The binder covers a surface of the YjbR protein from Micrococcales that is built from strands, loops and parts of helices. Hydrophobic and aromatic side chains lie there among several arginines, lysines and acidic residues.

Target sequence: MATLDDVLDLGSSLERSYTAVVRGRLKFRVKQIVYVAFSLDETEMGFGFPKEEREAMVGARPSAFHLPRESDLRFHWIESDLAALDPTEARELVVDAWRMVVPQKVWRAYDLTHPDGPGPPPVSAG

Starting minibinder, 90 residues: MKELIEKFFSPEFIEEQLEAIKNGRQPFPISASSFNNNPPVEFSPEEVAKVASLLTGKKPGELTKEEMDFGRSALEFMYDEGVSKEELSQ

A model of the two together, with the target as the first chain:
């Protein structure tokens, strides 16, 4: 099962990406665009995901994914329970969301140096 | 309000968002307040229209639903960045 610690490094290491905490909520951003966000208790992750595909994803794995609230349905966005995800899967979802918000030349450069994707989480000392 | 908008949003970013709305391109959120465990922050239609008018240069009666949604998202972003609800309501 995944936790915030499994994806946190990506929020600051992916090109043009930075993290922000405002009013207790952690976000990964490129410019003003939020491409990953976490619930206050950090058990849920929201992330950029195509509107056209999210109902199928929820239908296939309803224990892991759910639609955002009504006011956010206009966005390319889906939400997940981190505990229902494999850690490597969570990292791949973060990188996919990041690819959606940077120019093609940026994510292609990443893919050239990461042919197998972001890989498993880094080994934690704590 | 105009000064707050200028503090948080470049003219180039505003233009990019308005062009995306105009062309029906699918936007990404600039706020993630949807994850709060409390009721989401709410803004009146009048508060939203003021910000949407400043972003678009249009009169309130000329605003589309998508332009009103952009105004609401901008208010939510400024709230997320630490501007008080009271200051945003002025």
């Amino acid at each position: 099962m995944a936790t915030l610690d499994d994806v946190l490094d990506l929020g600051s290491s992916l090109e043009r990406s930075y993290t922000a905490v405002v009013r207790g909520r952690l976000k990964f951003r490129v410019k003003q665009i939020v491409y990953v966000a976490f619930s206050l208790d950090e058990t849920e992750m929201g992330f950029g995901f195509p509107k056209e595909e999210r109902e199928a994803m929820v239908g296939a794995r309803p224990s892991a994914f759910h639609l955002p609230r009504e006011s956010d349905l206009r966005f390319h966005w889906i939400e997940s329970d981190l505990a229902a995800l494999d850690p490597t899967e969570a990292r791949e979802l973060v990188v996919d969301a990041w690819r959606m918000v940077v120019p093609q030349k940026v994510w292609r450069a990443y893919d050239l140096t990461h042919p197998d994707g972001p890989g498993p989480p880094p080994v934690s000392a704590g | 309000m105009k000064e707050l908008i200028e503090k948080f949003f470049s003219p180039e970013f505003i233009e990019e968002q308005l062009e995306a709305i105009k062309n029906g391109r699918q936007p990404f959120p600039i706020s993630a307040s949807s994850f709060n465990n409390n009721p989401p922050v709410e803004f009146s239609p009048e508060e939203v229209a003021k910000v949407a008018s400043l972003l678009t240069g249009k009169k309130p009666g000329e605003l589309t639903k998508e332009e009103m949604d952009f105004g609401r998202s901008a208010l939510e972003f400024m709230y997320d960045e630490g501007v008080s609800k009271e200051e945003l309501s002025q």

A long binder loop lies across this surface, with its Pro29 hydrogen-bonded, backbone to backbone, to target Val34. Binder helices 1 and 2 meet target Gln32, while helix 4 reaches target Arg23, Arg29 and Arg74.

None of these binders has been made or assayed; all structures and binding effects are predictions. Each variant mutates the incumbent, the best design so far, and replaces it only by coming out ahead. Residues belong to the binder unless marked as the target's.

## Variant 1

Problem: What do the loop mutations Q26P, P29A and A32V do together?

Solution: Predicted affinity rises, and all three are carried forward. Ala32 only grazes the target, whereas Val32 rests against target Trp77. Pro26 still meets target Lys51 and His76 and adds a backbone hydrogen bond to the latter, while Ala29 preserves the pairing with target Val34. Ser33 also gains hydrogen bonds to target Ser71 and Asp72. Better hydrophobic packing may contribute, but no mutation is isolated.

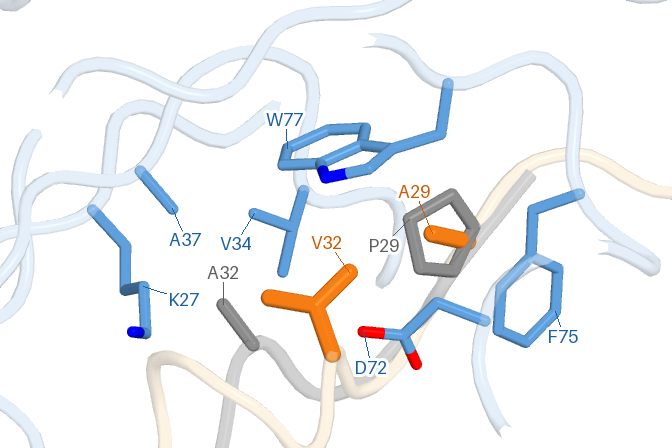
P29A and A32V, with old side chains gray and new ones orange, beside target residues in blue, including Val34, Phe75 and Trp77. Dashes in these pictures mark polar contacts in a single prediction; a bond that most other predictions lack is treated as absent in the text.

## Variant 2

Problem: How does F8P in helix 1 fare with S33D in the long loop?

Solution: The pair underperforms in silico. Asp33 forms a salt bridge with target Arg25 but gives up serine's hydrogen bonds to target Ser71 and Asp72. Pro8 retains the backbone bond to target Gln32, although proline may strain the helix.

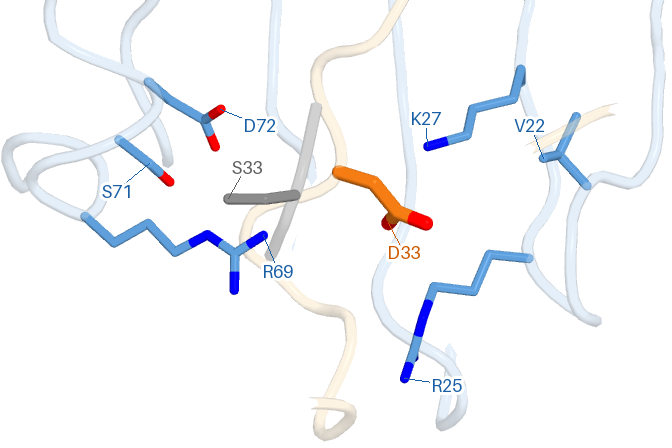
S33D with target Arg25, Arg69, Ser71 and Asp72.

## Variant 3

Problem: What follows from I30L and N37D, both in the long loop?

Solution: This variant is expected to be a stronger binder and becomes the incumbent. Where Asn37 makes little contact, Asp37 forms a salt bridge with target Arg23 and a backbone hydrogen bond to target Arg69. Leu30 lies against target Gln32 and Ile33, as isoleucine does. An acid plausibly suits these arginines, though its effect cannot be separated from leucine's.

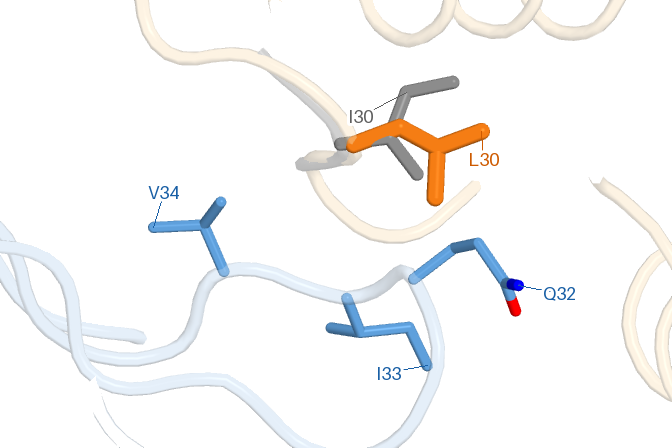
I30L with target Gln32, Ile33 and Val34.

## Variant 4

Problem: How does the design respond to the loop mutations P27V and S31H?

Solution: Predicted affinity falls sharply. Direct contacts explain little, since neither position engages the target much before or after. Nearby, Ser33 loses hydrogen bonds to target Ser71 and Asp72, so the mutations may alter the loop's shape, perhaps by removing proline's rigidity.

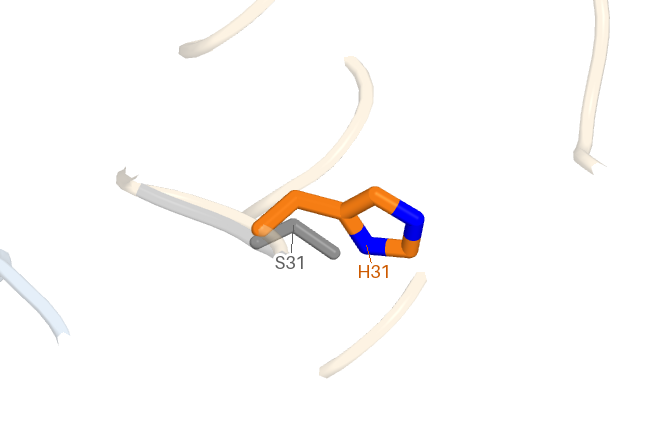
S31H, with no target residue near enough to draw.

## Variant 5

Problem: What is the effect of F13L in helix 2 with R72V in helix 4?

Solution: It is predicted to be strongly deleterious. Phe13 spans target Lys31, Gln32 and Ile33, but the smaller leucine reaches only the glutamine. Val72 still touches target Arg74 and removes a positive charge beside it. Any relief of repulsion seems outweighed, perhaps by the missing ring or valine's poor fit to a helix.

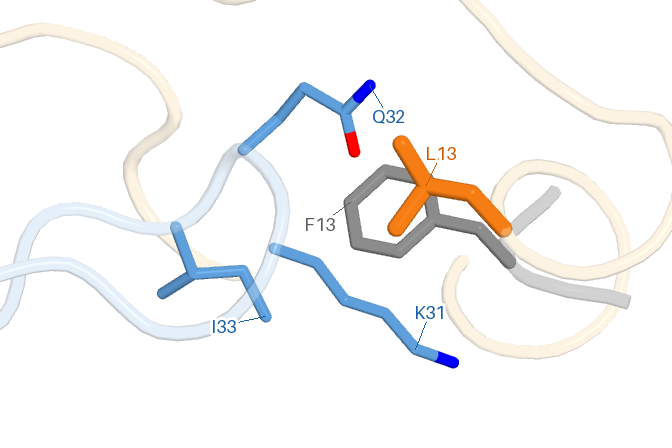
F13L with target Lys31, Gln32 and Ile33.

## Variant 6

Problem: What happens when neighbouring loop positions take F35H and N36W?

Solution: The variant comes out behind in the prediction. Phe35 covers a patch that includes target Ala37, Phe38, Glu44 and Gly46, whereas His35 only brushes target Arg69. Trp36 takes over most of that patch and hydrogen-bonds to target Glu79, but asparagine's bond to target Lys27 is gone. The substitute ring apparently does not repay the rearrangement.

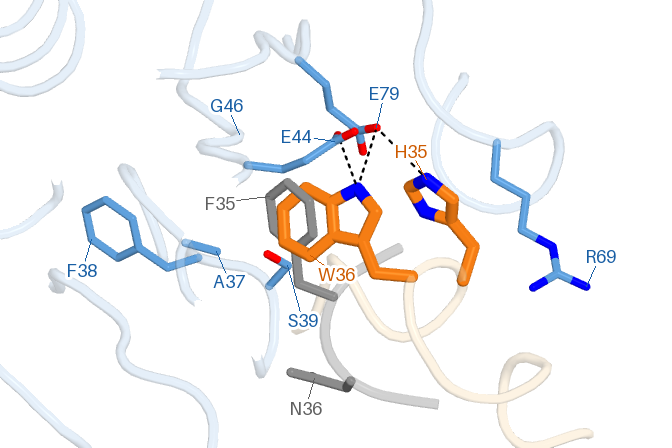
F35H and N36W with target Phe38, Glu44, Arg69 and Glu79, the old binder overlaid on the new pose.

## Variant 7

Problem: Where do L30A in the loop and F77H in helix 4 leave the design?

Solution: A weaker binder is expected. Alanine is too short to keep leucine's contacts with target Gln32 and Ile33. His77 still meets target Gln32 but loses phenylalanine's packing against target Arg29. Both changes remove hydrophobic surface around the same stretch of the target, and either could be responsible.

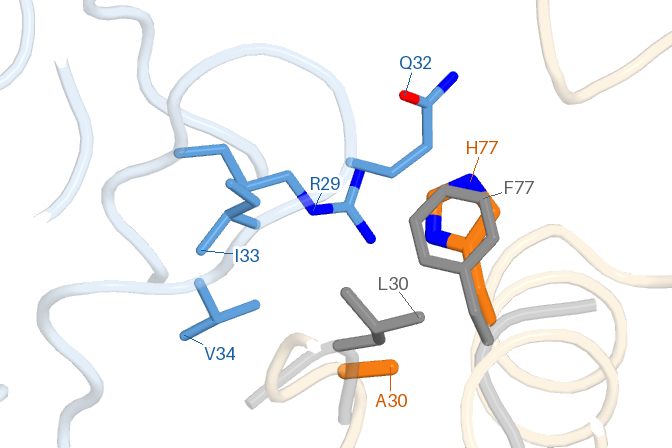
L30A and F77H with target Arg29, Gln32, Ile33 and Val34.

## Variant 8

Problem: What comes of V32F and P39W in the loop, plus D80K in helix 4?

Solution: The variant falls far behind in the prediction. It cannot be placed reliably on the target, so its contacts are unknown. In the incumbent, Val32 sits against target Val34 and Trp77, and Asp80 pairs with target Arg23. Crowding by the new rings and repulsion of the lysine are plausible causes.

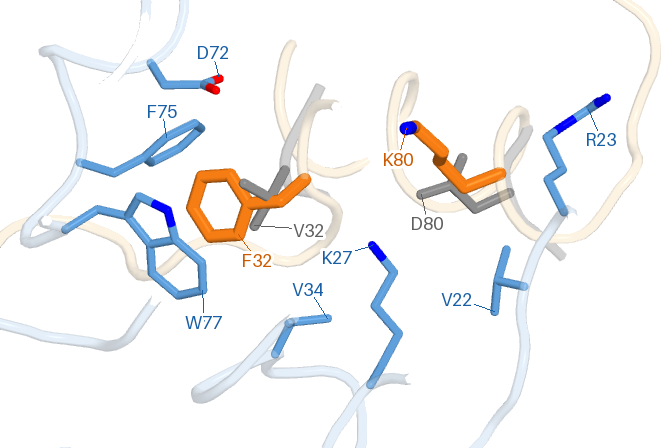
V32F and D80K with target Val22, Arg23, Val34 and Trp77.

## Variant 9

Problem: How do F9T, just after helix 1, and S34W in the long loop perform?

Solution: They underperform badly in silico. The small Ser34 hydrogen-bonds to target Asp72 and Glu79, whereas tryptophan lies by target Arg23 and Arg25. The backbone pairing of Ala29 with target Val34 also disappears, suggesting that the bulk displaces the loop. Thr9 keeps little of phenylalanine's contact with target Gln32.

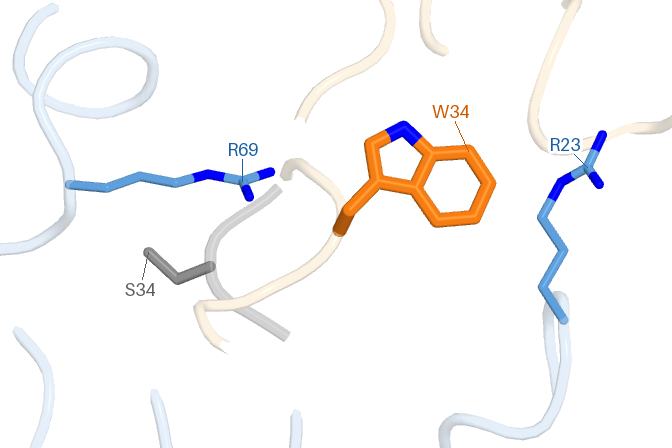
S34W with target Arg23 and Arg69, the old binder overlaid on the new pose.

## Variant 10

Problem: What about F8A in helix 1 with P27K and S34Q in the loop?

Solution: Predicted affinity drops steeply. Gln34 touches target Arg69 and Asp72 but lacks serine's hydrogen bonds to the two acids, so polarity alone seems insufficient. Ala8 keeps the backbone bond to target Gln32. Lys27 hardly reaches the target and replaces a proline that may brace the loop.

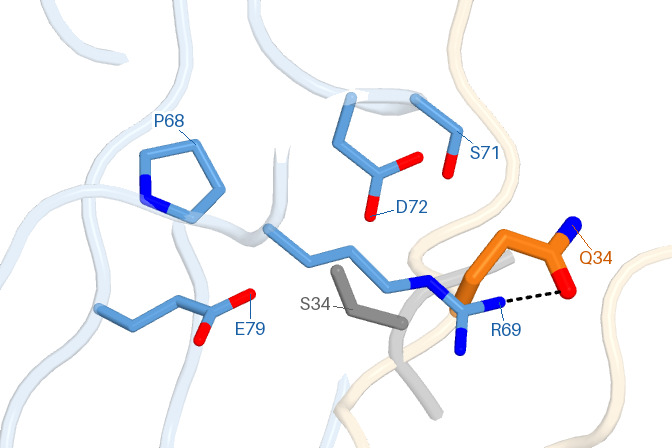
S34Q with target Arg69, Asp72 and Glu79.

## Variant 11

Problem: What results from S34M in the loop and E76N in helix 4?

Solution: This is expected to be a much weaker binder. Met34 finds packing against target Ala37, Gly46 and Trp77 but has no hydroxyl to offer target Asp72 and Glu79. Asn76 loses glutamate's salt bridge with target Arg74, and Asp37 switches from target Arg23 to Arg25. The added hydrophobic contact appears a poor trade for the polar ones.

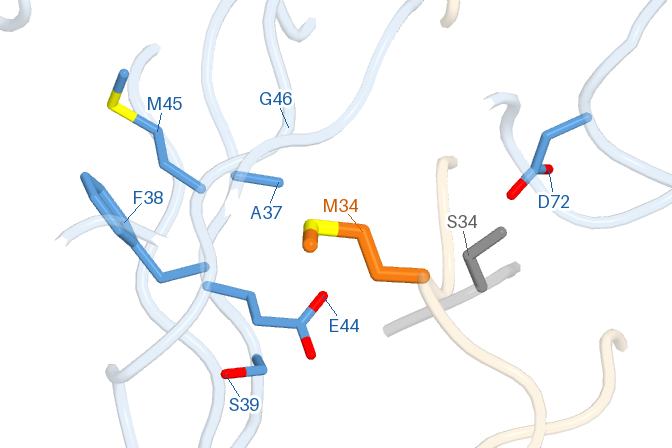
S34M with target Ala37, Gly46 and Asp72.

## Variant 12

Problem: How does A29I in the loop combine with E76Y in helix 4?

Solution: The combination is predicted to be deleterious. Ile29 keeps the backbone pairing and adds packing against target Val34 and Trp77, but Ser33 loses bonds to target Ser71 and Asp72. Tyr76 makes no lasting contact. Losing glutamate's salt bridge to target Arg74 may matter, although Asp69 forms one in its place.

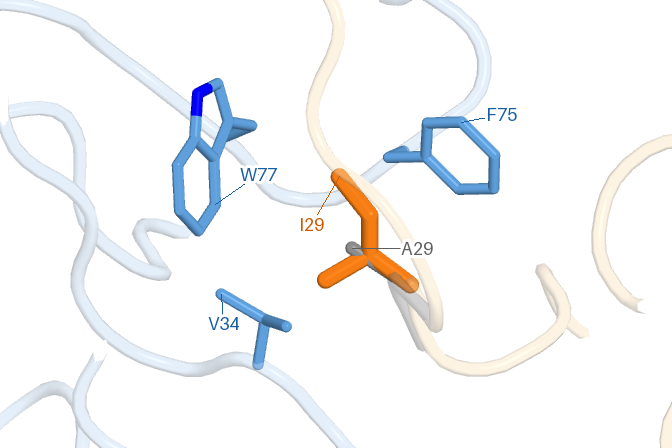
A29I with target Val34, Phe75 and Trp77.

## Variant 13

Problem: What do L30I, N36Q and D37N do to the design through its long loop?

Solution: Predicted affinity falls. Asn37 cannot make aspartate's salt bridge with target Arg23, and Gln36 trades a hydrogen bond to target Lys27 for contact with target Arg25. Ile30 has the same partners as leucine. Two of these mutations undo variant 3, which fits a role for the charge at position 37 without proving it.

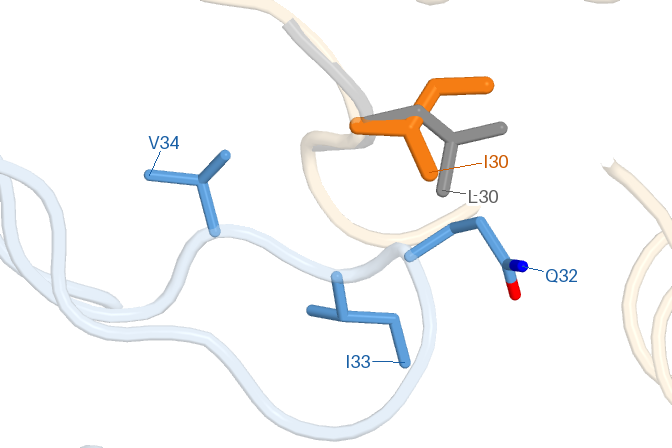
L30I with target Gln32, Ile33 and Val34.

## Variant 14

Problem: How does the binder fare with F8I in helix 1 and D80A in helix 4?

Solution: It underperforms by a wide margin in silico. Ala80 loses aspartate's salt bridge with target Arg23 and most of its contact with target Val22. Ile8 keeps the backbone bond to target Gln32. The missing acid is the more visible explanation, but Phe8 could also matter to the binder's own fold.

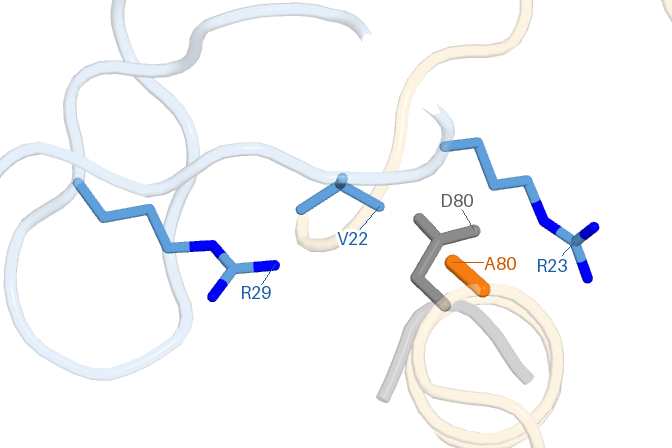
D80A with target Val22, Arg23 and Arg29.

## Variant 15

Problem: What is the outcome of Q17Y in helix 2 with F28T and V32L in the loop?

Solution: The prediction puts this variant behind. Phe28 lies on hydrophobic target Ile33, Met100 and Val101. Thr28 leaves them for target Gly48 and His76 and a hydrogen bond to the backbone of target Val34. Leu32 broadens its contacts, while Tyr17 has no stable partner. Uncovering the hydrophobic patch is a likely cost.

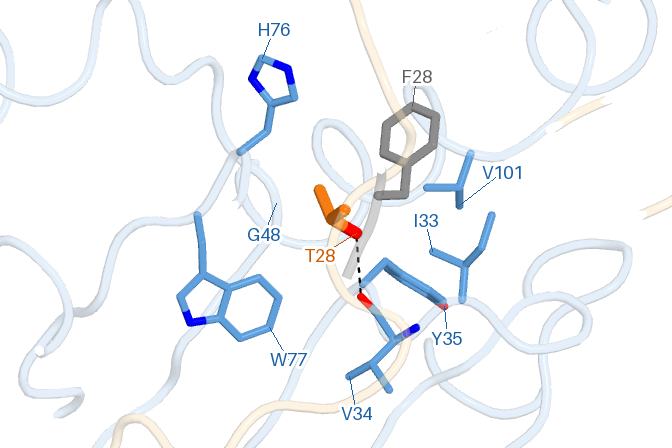
F28T with target Ile33, Val34, Gly48, His76 and Val101.

## Variant 16

Problem: What if A29K and F35K put two lysines in the loop?

Solution: They are predicted to be highly deleterious. Lys29 holds the backbone pairing and gains a salt bridge with target Asp72. Lys35, however, abandons the patch around target Ala37 and Phe38 and touches only target His66. Both the lost ring and extra positive charge on an arginine-rich surface may contribute.

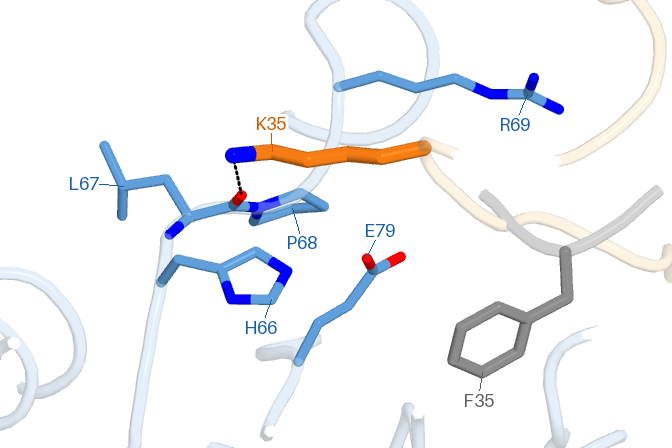
F35K with target His66, Arg69 and Glu79, the old binder overlaid on the new pose.

## Variant 17

Problem: How does F13L in helix 2 do alongside R72Q and E76Q in helix 4?

Solution: A far weaker binder is expected. Leu13 again loses target Lys31 and Ile33. Gln72 scarcely meets target Arg74, and Gln76 forfeits the salt bridge to it. Variant 5 shares F13L and a similarly large decline, which points toward Phe13 without isolating it.

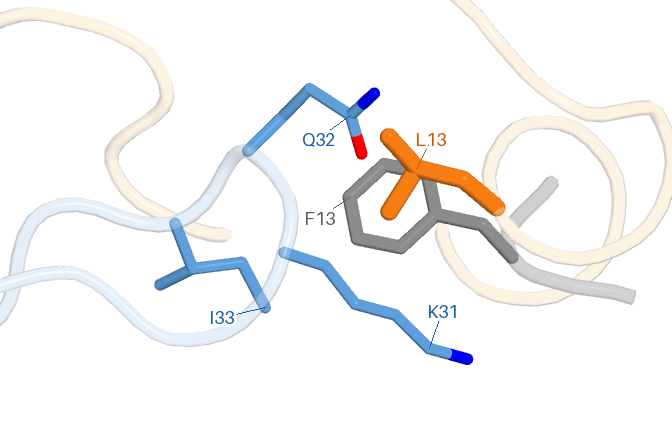
F13L beside target Lys31, Gln32 and Ile33.

## Variant 18

Problem: What do N38P in the loop and K85L in helix 5 bring?

Solution: The variant outperforms the incumbent in silico and replaces it. The mutated residues' contacts do not explain why: Pro38 gives up a hydrogen bond to target Arg69, and position 85 has no consistent partner in either form. Elsewhere, Ala29 gains contact with target Trp77 and Val32 with target Lys27 and Asp72, while other packing is lost. Proline may favor a useful loop shape.

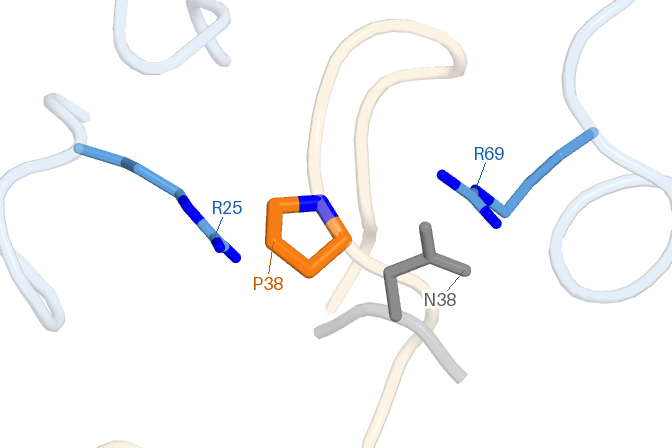
N38P with target Arg25 and Arg69.

## What the target wants

Variant 18 is the best design overall and comes out far ahead of the start in the prediction. It carries Q26P, P29A, I30L, A32V, N37D, N38P and K85L.

Final sequence: MKELIEKFFSPEFIEEQLEAIKNGRPPFALSVSSFNDPPPVEFSPEEVAKVASLLTGKKPGELTKEEMDFGRSALEFMYDEGVSLEELSQ

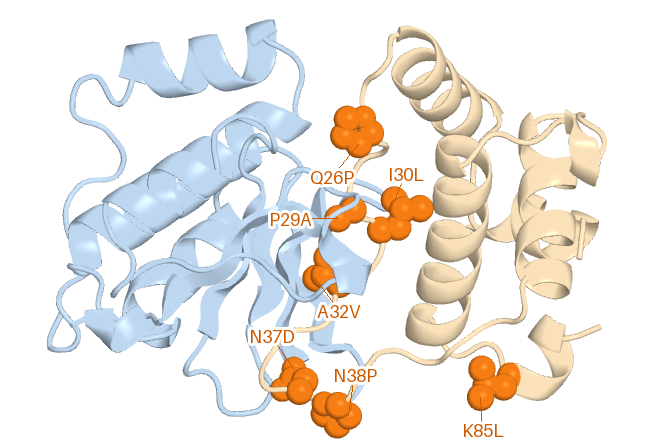
The final complex, with the target pale blue, the binder pale orange and side chains that differ from the start as orange spheres.

Because every variant combines mutations, preferences at single positions are inferences. The predictions favor a loop that pairs its backbone with target Val34 at position 29 and covers target Ile33, Phe75, Trp77 and Val101 with hydrophobic side chains: aromatic Phe28, small Ala29 and medium-sized Leu30 and Val32. Small, polar Ser33 and Ser34 follow near target Arg69, and prolines at 26, 27 and 38 may set the loop's shape. Phe35 is favored too, although in the final model it leaves most of its earlier patch for target Arg69, so its placement is uncertain.

Around the loop, the predictions favor phenylalanines at 9, 13 and 77 against target Gln32, and acids facing the target's arginines. Asp37 pairs with target Arg23 or, in the final model, Arg25; Glu76 pairs with target Arg74; and Asp80 sits by target Val22 and Arg23. The predictions disfavor variants that remove these acids, replace the aromatic rings, enlarge position 34 or add lysines at the interface, even when new contacts appear in exchange.